# Nanobody substitutions against an SPX domain-containing protein

The target is an SPX domain-containing protein from Endopterygota.

Target sequence: MKFAEHLSAHITPEWRKQYINYEEMKSLIYAAVEQIPCDDVDPDHLSRYFAKFDEQFFHYCDKELAKINTFYSEKLAEATRKSANLKSELSEVTNDPNSFPKKGILKNRNVSARKIQDLKLAFSEFYLSLILLQNYQNLNFTGFRKILKKHDKVVV

Starting nanobody binder, numbered sequentially along its chain: QVQLVESGGGLVQAGASLRLSCAASGSISGSPFNVMGWYRQAPGKQRELVAAIISPGDRINYADSVKGRFTISRDRAKNMVYLQMNSLKPEDTAVYYCNFIQRRYGEITESWGQGTQVTVSS

Predicted starting complex, target first:
């Protein structure tokens, strides 16, 4: 499976614009080699041509990396705040004497059970958000590794 | 360390044809970019471009003095480049050199063959 297809299939759709723009970076590499002037094949001129392209290409890489790192930092800060909130809610439930079912007493069971169910759902949603963020990191890291390898294609 | 081996030179009469071949071997990059070409040098003159073919897209550049008479082509699978020289003139007499340019590890490298003599008698 090509990485571009893998990336497209496994992104978090709501974050689509925040991922590495792999296809554009690939397009930049191929366009550069396809646009070399055919009336000047002097090695020194070719060296300057590719130096200019590399400057532009790595500038694009830097902008993409900044975009990705900014988004990751924002989501990580969000997750940190959510973690603190969930810890506080859990502490309130465990310290409330009416939060646990009492044998033979029904008046607080439905309220306590409802609060516990709500908390379980919140932790599940939080856990999912961490998985999505880890996947975001992994896909972007792999994308950069793949595109830099394509840029620096080497035959041994 | 790309090695280039030319063949196909010789002595011919004006108006005749020759086909030069060049085989490239060694440390050839996997990059889609390369240039394969032919240069020539007559006695007492500077080496001049005859024809070049640029990958990808097989874009071709010919010297004005050979347009319509010479045809460059290549076989990518065999790393071969050819120069079909038709309607040869005494002015085409020169040593013909194969040239290979590639980008490897971010650097442009250039390799030359040892040359093959083409002599066109009147």
């Amino acid at each position: 499976m090509k990485f571009a297809e893998h990336l497209s299939a496994h992104i978090t759709p709501e974050w689509r614009k925040q991922y590495i723009n792999y296809e554009e970076m690939k397009s930049l590499i191929y366009a550069a080699v396809e646009q070399i002037p055919c009336d000047d094949v002097d090695p020194d001129h070719l060296s300057r041509y590719f130096a200019k392209f590399d400057e532009q290409f790595f500038h694009y890489c830097d902008k993409e990396l900044a975009k990705i790192n900014t988004f990751y930092s924002e989501k990580l800060a969000e997750a940190t705040r959510k973690s603190a909130n969930l810890k506080s809610e859990l502490s309130e439930v465990t310290n409330d004497p009416n939060s646990f079912p009492k044998k033979g007493i029904l008046k607080n069971r439905n309220v306590s059970a409802r609060k516990i169910q709500d908390l379980k759902l919140a932790f599940s949603e939080f856990y999912l958000s961490l998985i999505l963020l880890q996947n975001y990191q992994n896909l972007n890291f792999t994308g950069f590794r793949k595109i830099l390898k394509k840029h620096d294609k080497v035959v041994v | 360390q790309v090695q280039l081996v030319e063949s196909g030179g010789g002595l011919v009469q004006a108006g005749a044809s020759l086909r030069l071949s060049c085989a490239a071997s060694g440390s050839i990059s996997g990059s889609p970019f390369n240039v394969m070409g032919w240069y020539r040098q007559a006695p007492g003159k500077q080496r001049e471009l005859v024809a070049a073919i640029i990958s990808p897209g097989d874009r071709i550049n010919y010297a004005d003095s050979v347009k319509g008479r010479f045809t460059i082509s290549r076989d990518r699978a065999k790393n071969m480049v050819y120069l079909q020289m038709n309607s040869l003139k005494p002015e085409d007499t020169a040593v013909y050199y194969c040239n290979f340019i590639q980008r490897r590890y971010g650097e442009i490298t250039e390799s030359w063959g040892q040359g093959t003599q083409v002599t066109v008698s009147s």

Every structure and effect on binding here is a computational prediction, not a measurement.

## CDR2 and the interface rim

Q: How do G30P, N61P and Y105F rate as a modification to predicted binding?

A: Neutral, most likely. Binder Asn61 in CDR2 hydrogen-bonds to the backbone of target Cys38 and rests against Cys38 and Asp39. Proline cannot make that bond and only grazes both. Binder positions 30 and 105 make little or no contact before or after. The starting design remains the template, the best design so far, on which each step builds.

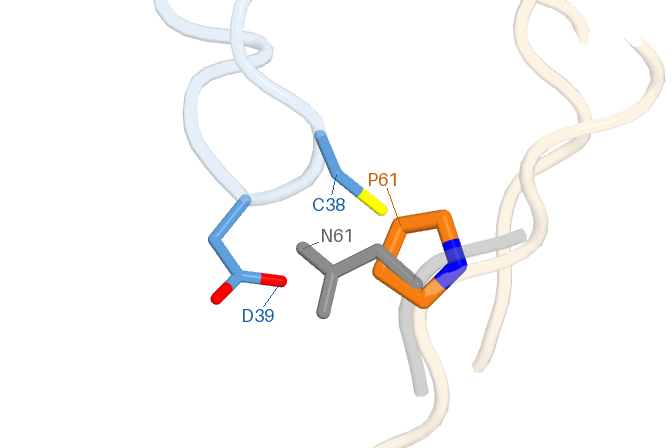
N61P near target Cys38 and Asp39, with the old side chain gray, the new one orange and target residues blue. Here and below, any dashes link polar atoms that lie close in one sampled model; some don't hold up in repeat predictions, and the text doesn't count them.

Q: Could G30N and Y105D give the binder a tighter predicted hold?

A: Yes, a tighter hold is expected, and both substitutions enter the template. Binder position 30 gives up a faint contact with target Lys153, while position 105 goes from brushing target Asp152 and Val154 to brushing Val156. Binder Asn61 also stops leaning on target Asp39. These small shifts do not explain the gain.

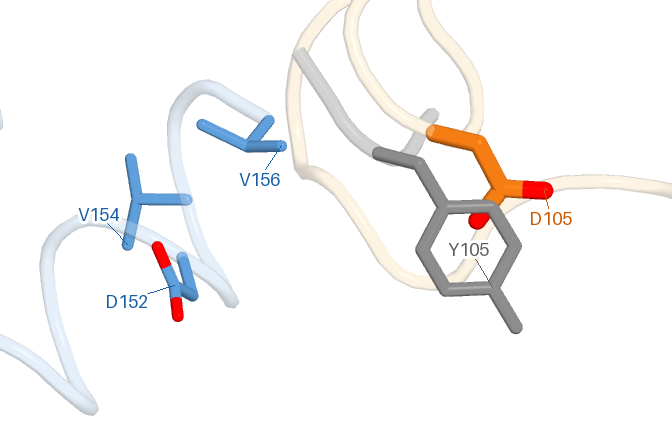
Y105D with target Asp152, Val154 and Val156.

Q: Could you tell me whether F33W, R59Q and G106V improve predicted affinity?

A: No, computed affinity drops sharply, and the template stays. The variant cannot be placed reliably, so its contacts are unknown. In the template, binder Phe33 sits among target Val33, Ile36, Leu46 and Phe50, binder Arg59 hydrogen-bonds to the target backbone, and binder Gly106 skims target Val156. Tryptophan may crowd the hydrophobic patch, and glutamine may lack arginine's reach.

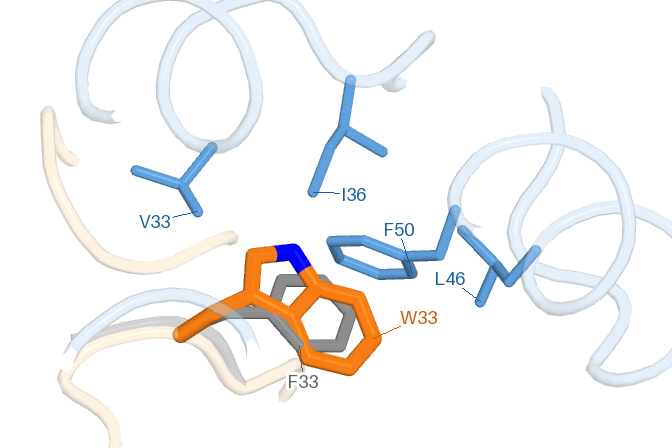
F33W with target Val33, Ile36, Leu46 and Phe50.

Q: Is modelled binding impaired by D58G and R59K?

A: Yes, it is predicted to suffer, so neither is kept. Binder Arg59 bonds to the backbone of target Val33, Glu34 and Ile36, where a helix runs into a loop. Lysine still lies against target Cys38 but bonds only to Glu34, suggesting that arginine's broad array of hydrogen-bond donors matters beyond its charge. Binder position 58 makes no lasting contact either way, though glycine could loosen CDR2.

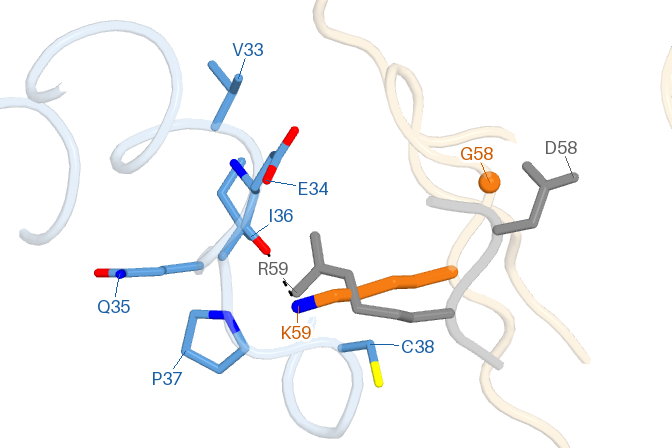
R59K and D58G beside the target stretch from Val33 to Cys38.

## The helix face around target Phe50

Q: Are R103Y and E110D predicted gain-of-affinity substitutions?

A: No, together they greatly reduce computed affinity and are dropped. Binder Arg103 in CDR3 lies against target Phe50 and Val155, forms a salt bridge with Asp54 and bonds to the Val155 backbone. Tyrosine keeps only the packing. Binder Asp110 meets target Pro43 as glutamate does, while binder Pro56 loses target Glu34. A rigid ring may fit position 103 poorly, but its effect is not isolated.

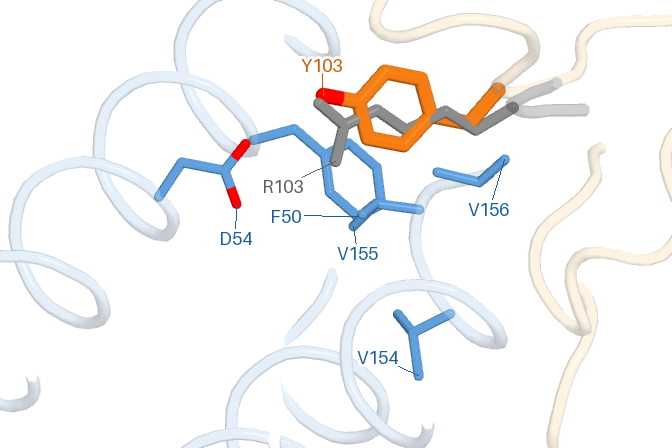
R103Y with target Phe50, Asp54 and Val155.

Q: Would the P32K, F33L and D105R variant hurt the binder's modelled grip?

A: Yes, it is expected to weaken binding greatly and is set aside. Binder Pro32 rests on target Val154, whereas lysine merely brushes Lys153. Binder Leu33 keeps target Ile36 and Phe50 but loses Val33 and Leu46, perhaps because it cannot span the patch as a ring does. Binder Arg105 stays peripheral, and binder Ser31 loses its hydrogen bond to the target Val154 backbone.

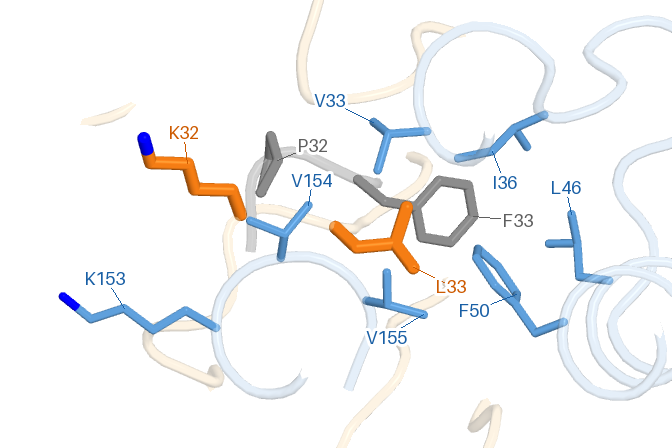
F33L and P32K with target Val33, Ile36, Leu46, Phe50, Lys153 and Val154.

Q: How do V35E, P56F and R59K rate for predicted binding?

A: Very harmful, most likely, and the template stands. No dependable binding arrangement emerges. In the template, binder Val35 covers target Val41, and binder Pro56 meets target Val33 and Glu34. Glutamate would put a charge against a nonpolar side chain, phenylalanine may be too bulky, and lysine may again miss arginine's backbone bonds.

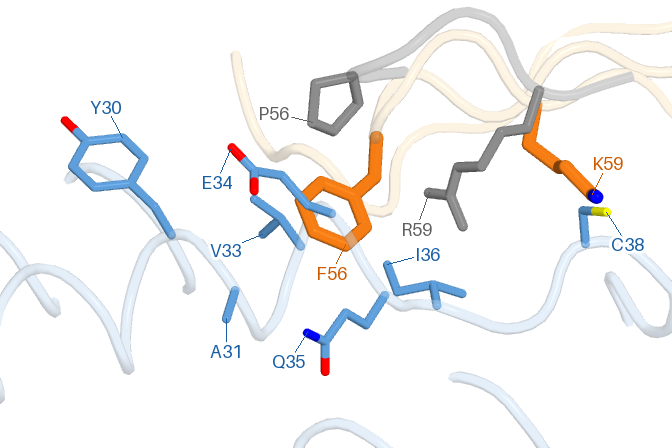
P56F and R59K, laid onto the earlier design's pose, near target Val33, Glu34, Ile36 and Cys38.

Q: Could I101Y and R103L tighten the predicted hold on the target?

A: No, a far looser hold is computed, and neither carries forward. Binder Ile101 nestles against target Pro43 and Leu46, where tyrosine may be too large. Leucine at binder position 103 cannot make arginine's polar bonds. The variant's placement is too uncertain to show which matters.

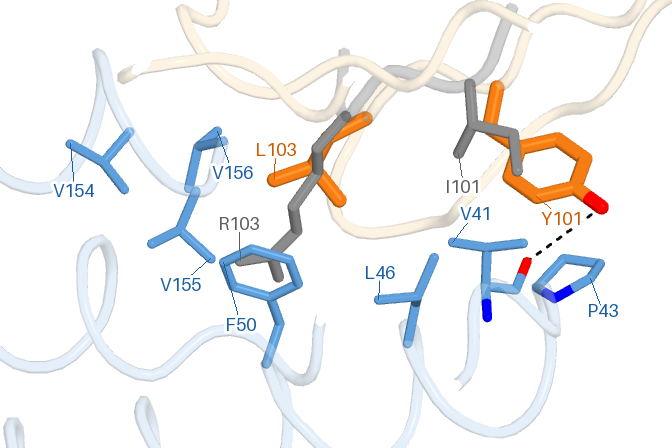
R103L and I101Y with target Pro43, Leu46, Phe50 and Val155.

Q: Would you tell me whether N61L, I101L and I108V improve computed affinity?

A: No, predicted affinity drops, leaving the template unchanged. Binder Leu61 touches target Cys38 without the hydrogen bond. Binder Leu101 keeps target Pro43 but trades Leu46 for Val41, and binder Phe33 also loses Leu46. Binder Val108 retains target Pro43, Leu46, Ser47 and Phe50 and adds a backbone hydrogen bond to Ser47. Poorer coverage of target Leu46 may outweigh that addition.

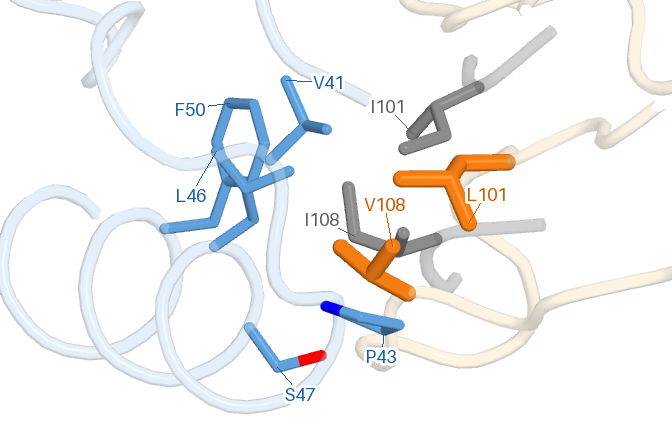
I108V and I101L with target Val41, Pro43, Leu46, Ser47 and Phe50.

## The target's C-terminal end and Cys38 loop

Q: Is predicted binding impaired by P56I, N61P and R103K?

A: Yes, the modelled loss is severe, and all are discarded. Binder Lys103 keeps its links to target Val155 but loses Phe50 and Asp54, so positive charge alone does not seem to reproduce arginine's fit. Binder Ile56 keeps target Val33 and exchanges Glu34 for Val154. Binder Pro61 lacks the bond to target Cys38, although that substitution is tolerated in the first step's combination.

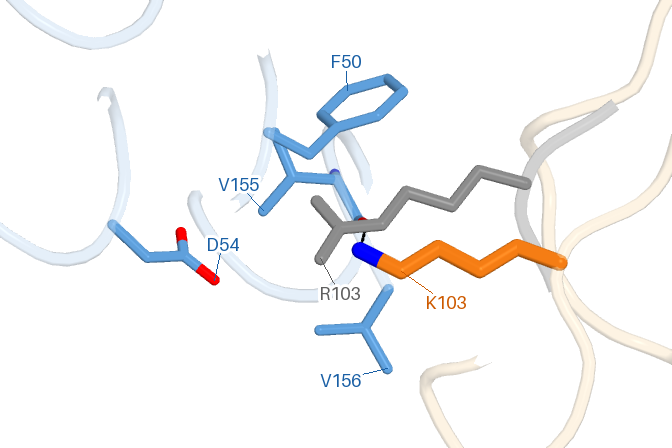
R103K with target Phe50, Asp54, Val155 and Val156.

Q: Do S31E and R103F amount to a predicted gain of affinity?

A: No, they reduce computed affinity steeply and are not adopted. Binder Ser31 uses its small hydroxyl to bond to the backbone of target Val154, whereas the longer glutamate lies against Val156. Binder Phe103, like tyrosine earlier, keeps target Phe50 and Val155 without the polar bonds. Either the lost serine bond or an ill-suited ring could contribute.

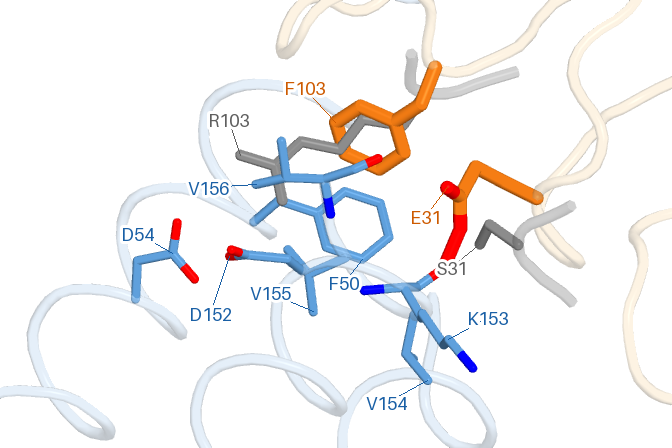
R103F and S31E with target Phe50, Asp54 and Val154 to Val156.

Q: Would the S55N and D105Y variant hurt the computed grip?

A: Yes, binding is expected to weaken, so the template holds. Binder position 55, previously out of steady contact, now grazes target Val33. Binder Tyr105 settles on target Val154, where aspartate only skims Val156, and binder Pro56 loses target Glu34. The result fits a preference for Asp105, but neither this reversal nor the earlier Y105D comes alone.

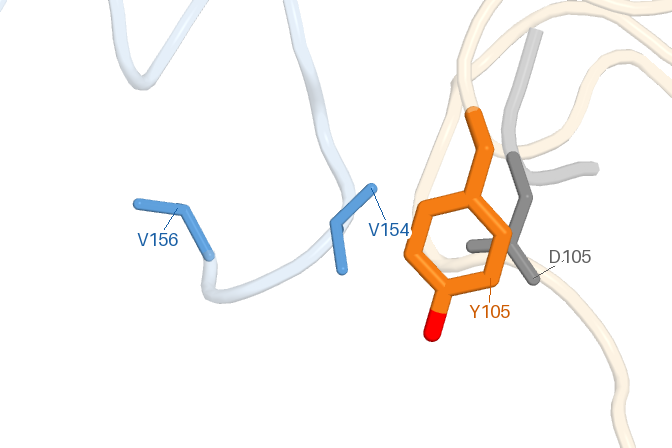
D105Y with target Val154 and Val156.

Q: How do N61M and I101M rate as a change to modelled binding?

A: Harmful, most likely, and both are left behind. Binder Met61 lies along target Cys38 and Asp39 but gives up asparagine's hydrogen bond. Binder Met101 keeps target Pro43 and loses Leu46, as leucine does. Isoleucine's branch near the backbone may fill this spot better, though both comparisons also replace Asn61.

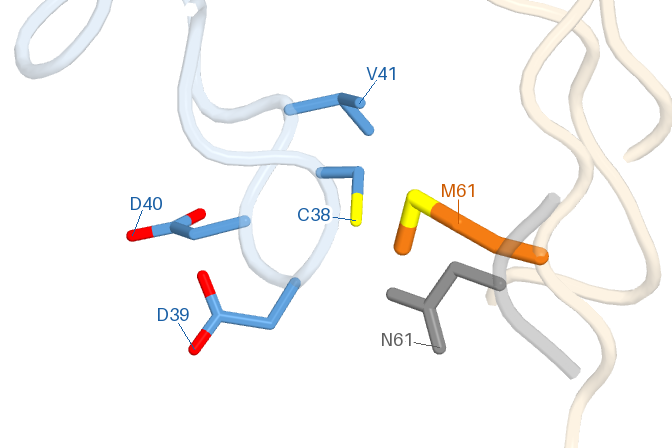
N61M beside the target loop from Cys38 to Val41.

Q: Could I54M, R103I and G106I give a tighter modelled hold?

A: Yes, a tighter hold is predicted, and all three join the template. Binder Met54 keeps target Cys38 and reaches Ile36 in place of Val41. Binder Ile103 retains target Phe50 and Val155 while surrendering the Asp54 salt bridge and the Val155 hydrogen bond. Binder position 106, formerly just brushing target Val156, now bonds backbone to backbone with Val155, and binder Ser31 adds packing against target Val154.

The salt bridge is therefore dispensable in this combination. Isoleucine plausibly suits its nonpolar neighbors while the new backbone bond replaces arginine's, but no single substitution can take the credit.

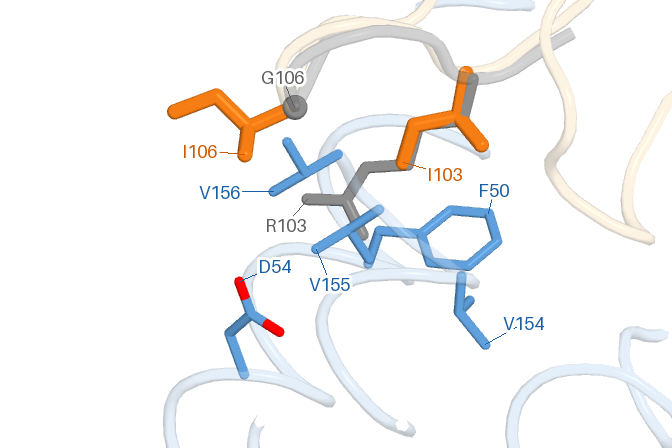
R103I and G106I with target Phe50, Asp54 and Val154 to Val156.

## CDR1 and the neighboring loops

Q: Are F33I and D105L gain-of-affinity substitutions in the prediction?

A: No, computed affinity falls heavily, and the new template stays. Binder Ile33 keeps target Ile36 but exchanges Leu46 and Phe50 for Val33 and Val154. Binder Leu105 engages target Phe50, Phe53, His151 and Val154, while binder Ser31 and Pro32 lose Val154. The added hydrophobic contact may displace CDR1 instead of reinforcing it.

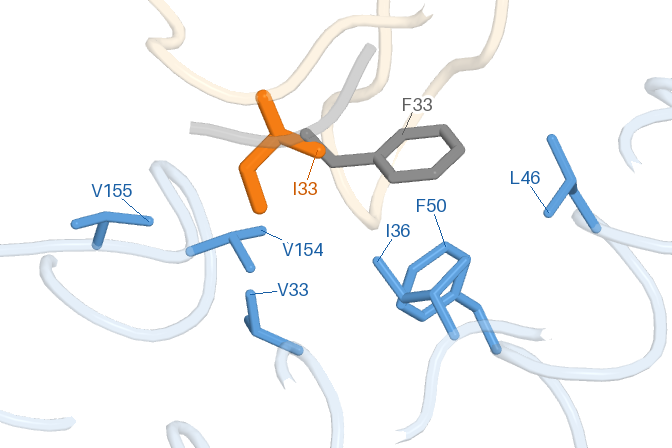
F33I with target Val33, Ile36, Leu46, Phe50 and Val154.

Q: Would the M54L and I60W variant impair predicted binding?

A: Yes, weaker binding is expected, and neither is retained. Binder Leu54 touches target Cys38 and Val41, as the original isoleucine does, and misses Ile36. Binder position 60 only grazes target Cys38 with either side chain. Methionine's longer, flexible reach may be useful, though a cost from tryptophan cannot be excluded.

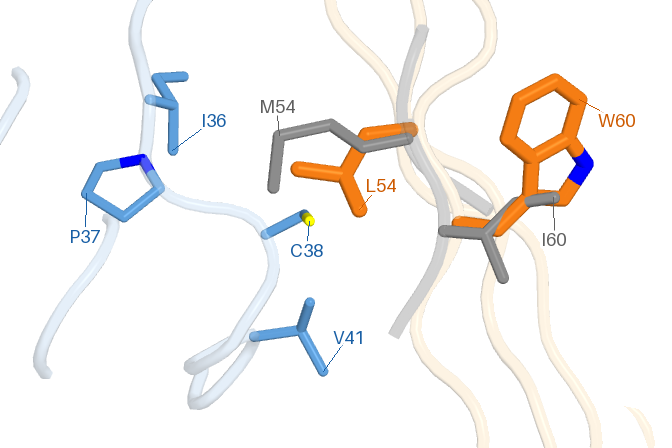
M54L and I60W with target Ile36, Pro37, Cys38 and Val41.

Q: Do D105Y and I108V bring a computed gain of affinity?

A: No, they greatly reduce predicted affinity and are dropped. In the template, binder Ile108 spans target Pro43, Leu46, Ser47 and Phe50, and binder Asp105 skims target Val155 and Val156. The variant has no trustworthy placement. Each substitution also appears in an earlier losing step, but contacts cannot explain the size of this loss.

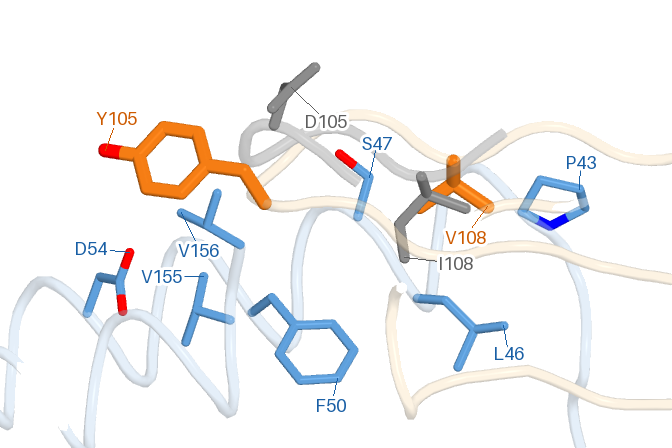
I108V and D105Y with target Pro43, Leu46, Ser47, Phe50, Val155 and Val156.

Q: Would S31F and R104Q hurt the binder's predicted grip?

A: Yes, modelled binding is much weaker, and the template is unchanged. Binder Phe31 meets target Val33 and Lys153, abandoning serine's hydrogen bond and packing at Val154. Binder Pro32 loses Val154 too, and binder position 104 loses its faint touch on target Val155 and Val156. As with S31E, a larger side chain seems to disturb a close fit against the target backbone.

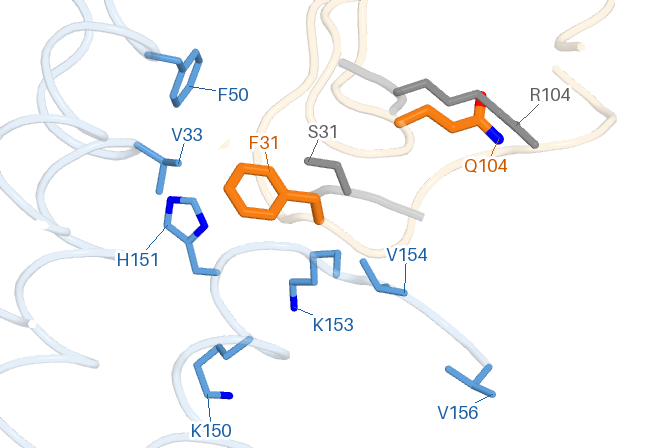
S31F and R104Q with target Val33, Lys153, Val154 and Val156.

## The whole interface

The best design carries G30N, I54M, R103I, Y105D and G106I. It is predicted to bind far better than the start, with moderate confidence in the modelled interface.

Final sequence: QVQLVESGGGLVQAGASLRLSCAASGSISNSPFNVMGWYRQAPGKQRELVAAIMSPGDRINYADSVKGRFTISRDRAKNMVYLQMNSLKPEDTAVYYCNFIQIRDIEITESWGQGTQVTVSS

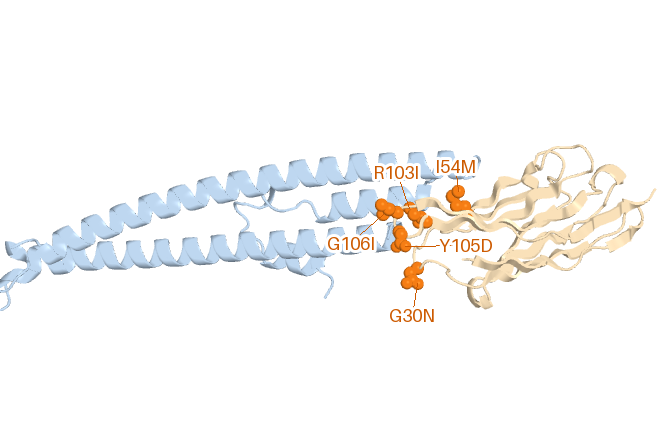
The final complex, with the target pale blue, the binder pale orange and side chains that differ from the start as orange spheres.

The predictions favor well-fitted nonpolar side chains, although every step combines substitutions, so individual preferences are inferences. Binder Phe33, Ile101, Ile103 and Ile108 cover the target helix face from Pro43 to Phe50, while binder Val35, Met54 and Pro56 meet target Val41, Ile36 and Val33, respectively.

Around this core, they favor hydrogen bonds to the target backbone: binder Arg59 to target Val33, Glu34 and Ile36, the small binder Ser31 to target Val154, and the binder Ile106 backbone to target Val155. The bond from binder Asn61 to target Cys38 appears less essential.

The predictions argue against resizing binder Phe33, enlarging Ser31, reshaping Ile101 or Ile108, or replacing Arg59 with lysine or glutamine. They also disfavor variants with a charge at binder position 35, an aromatic ring at 103, or a larger residue in place of Asp105.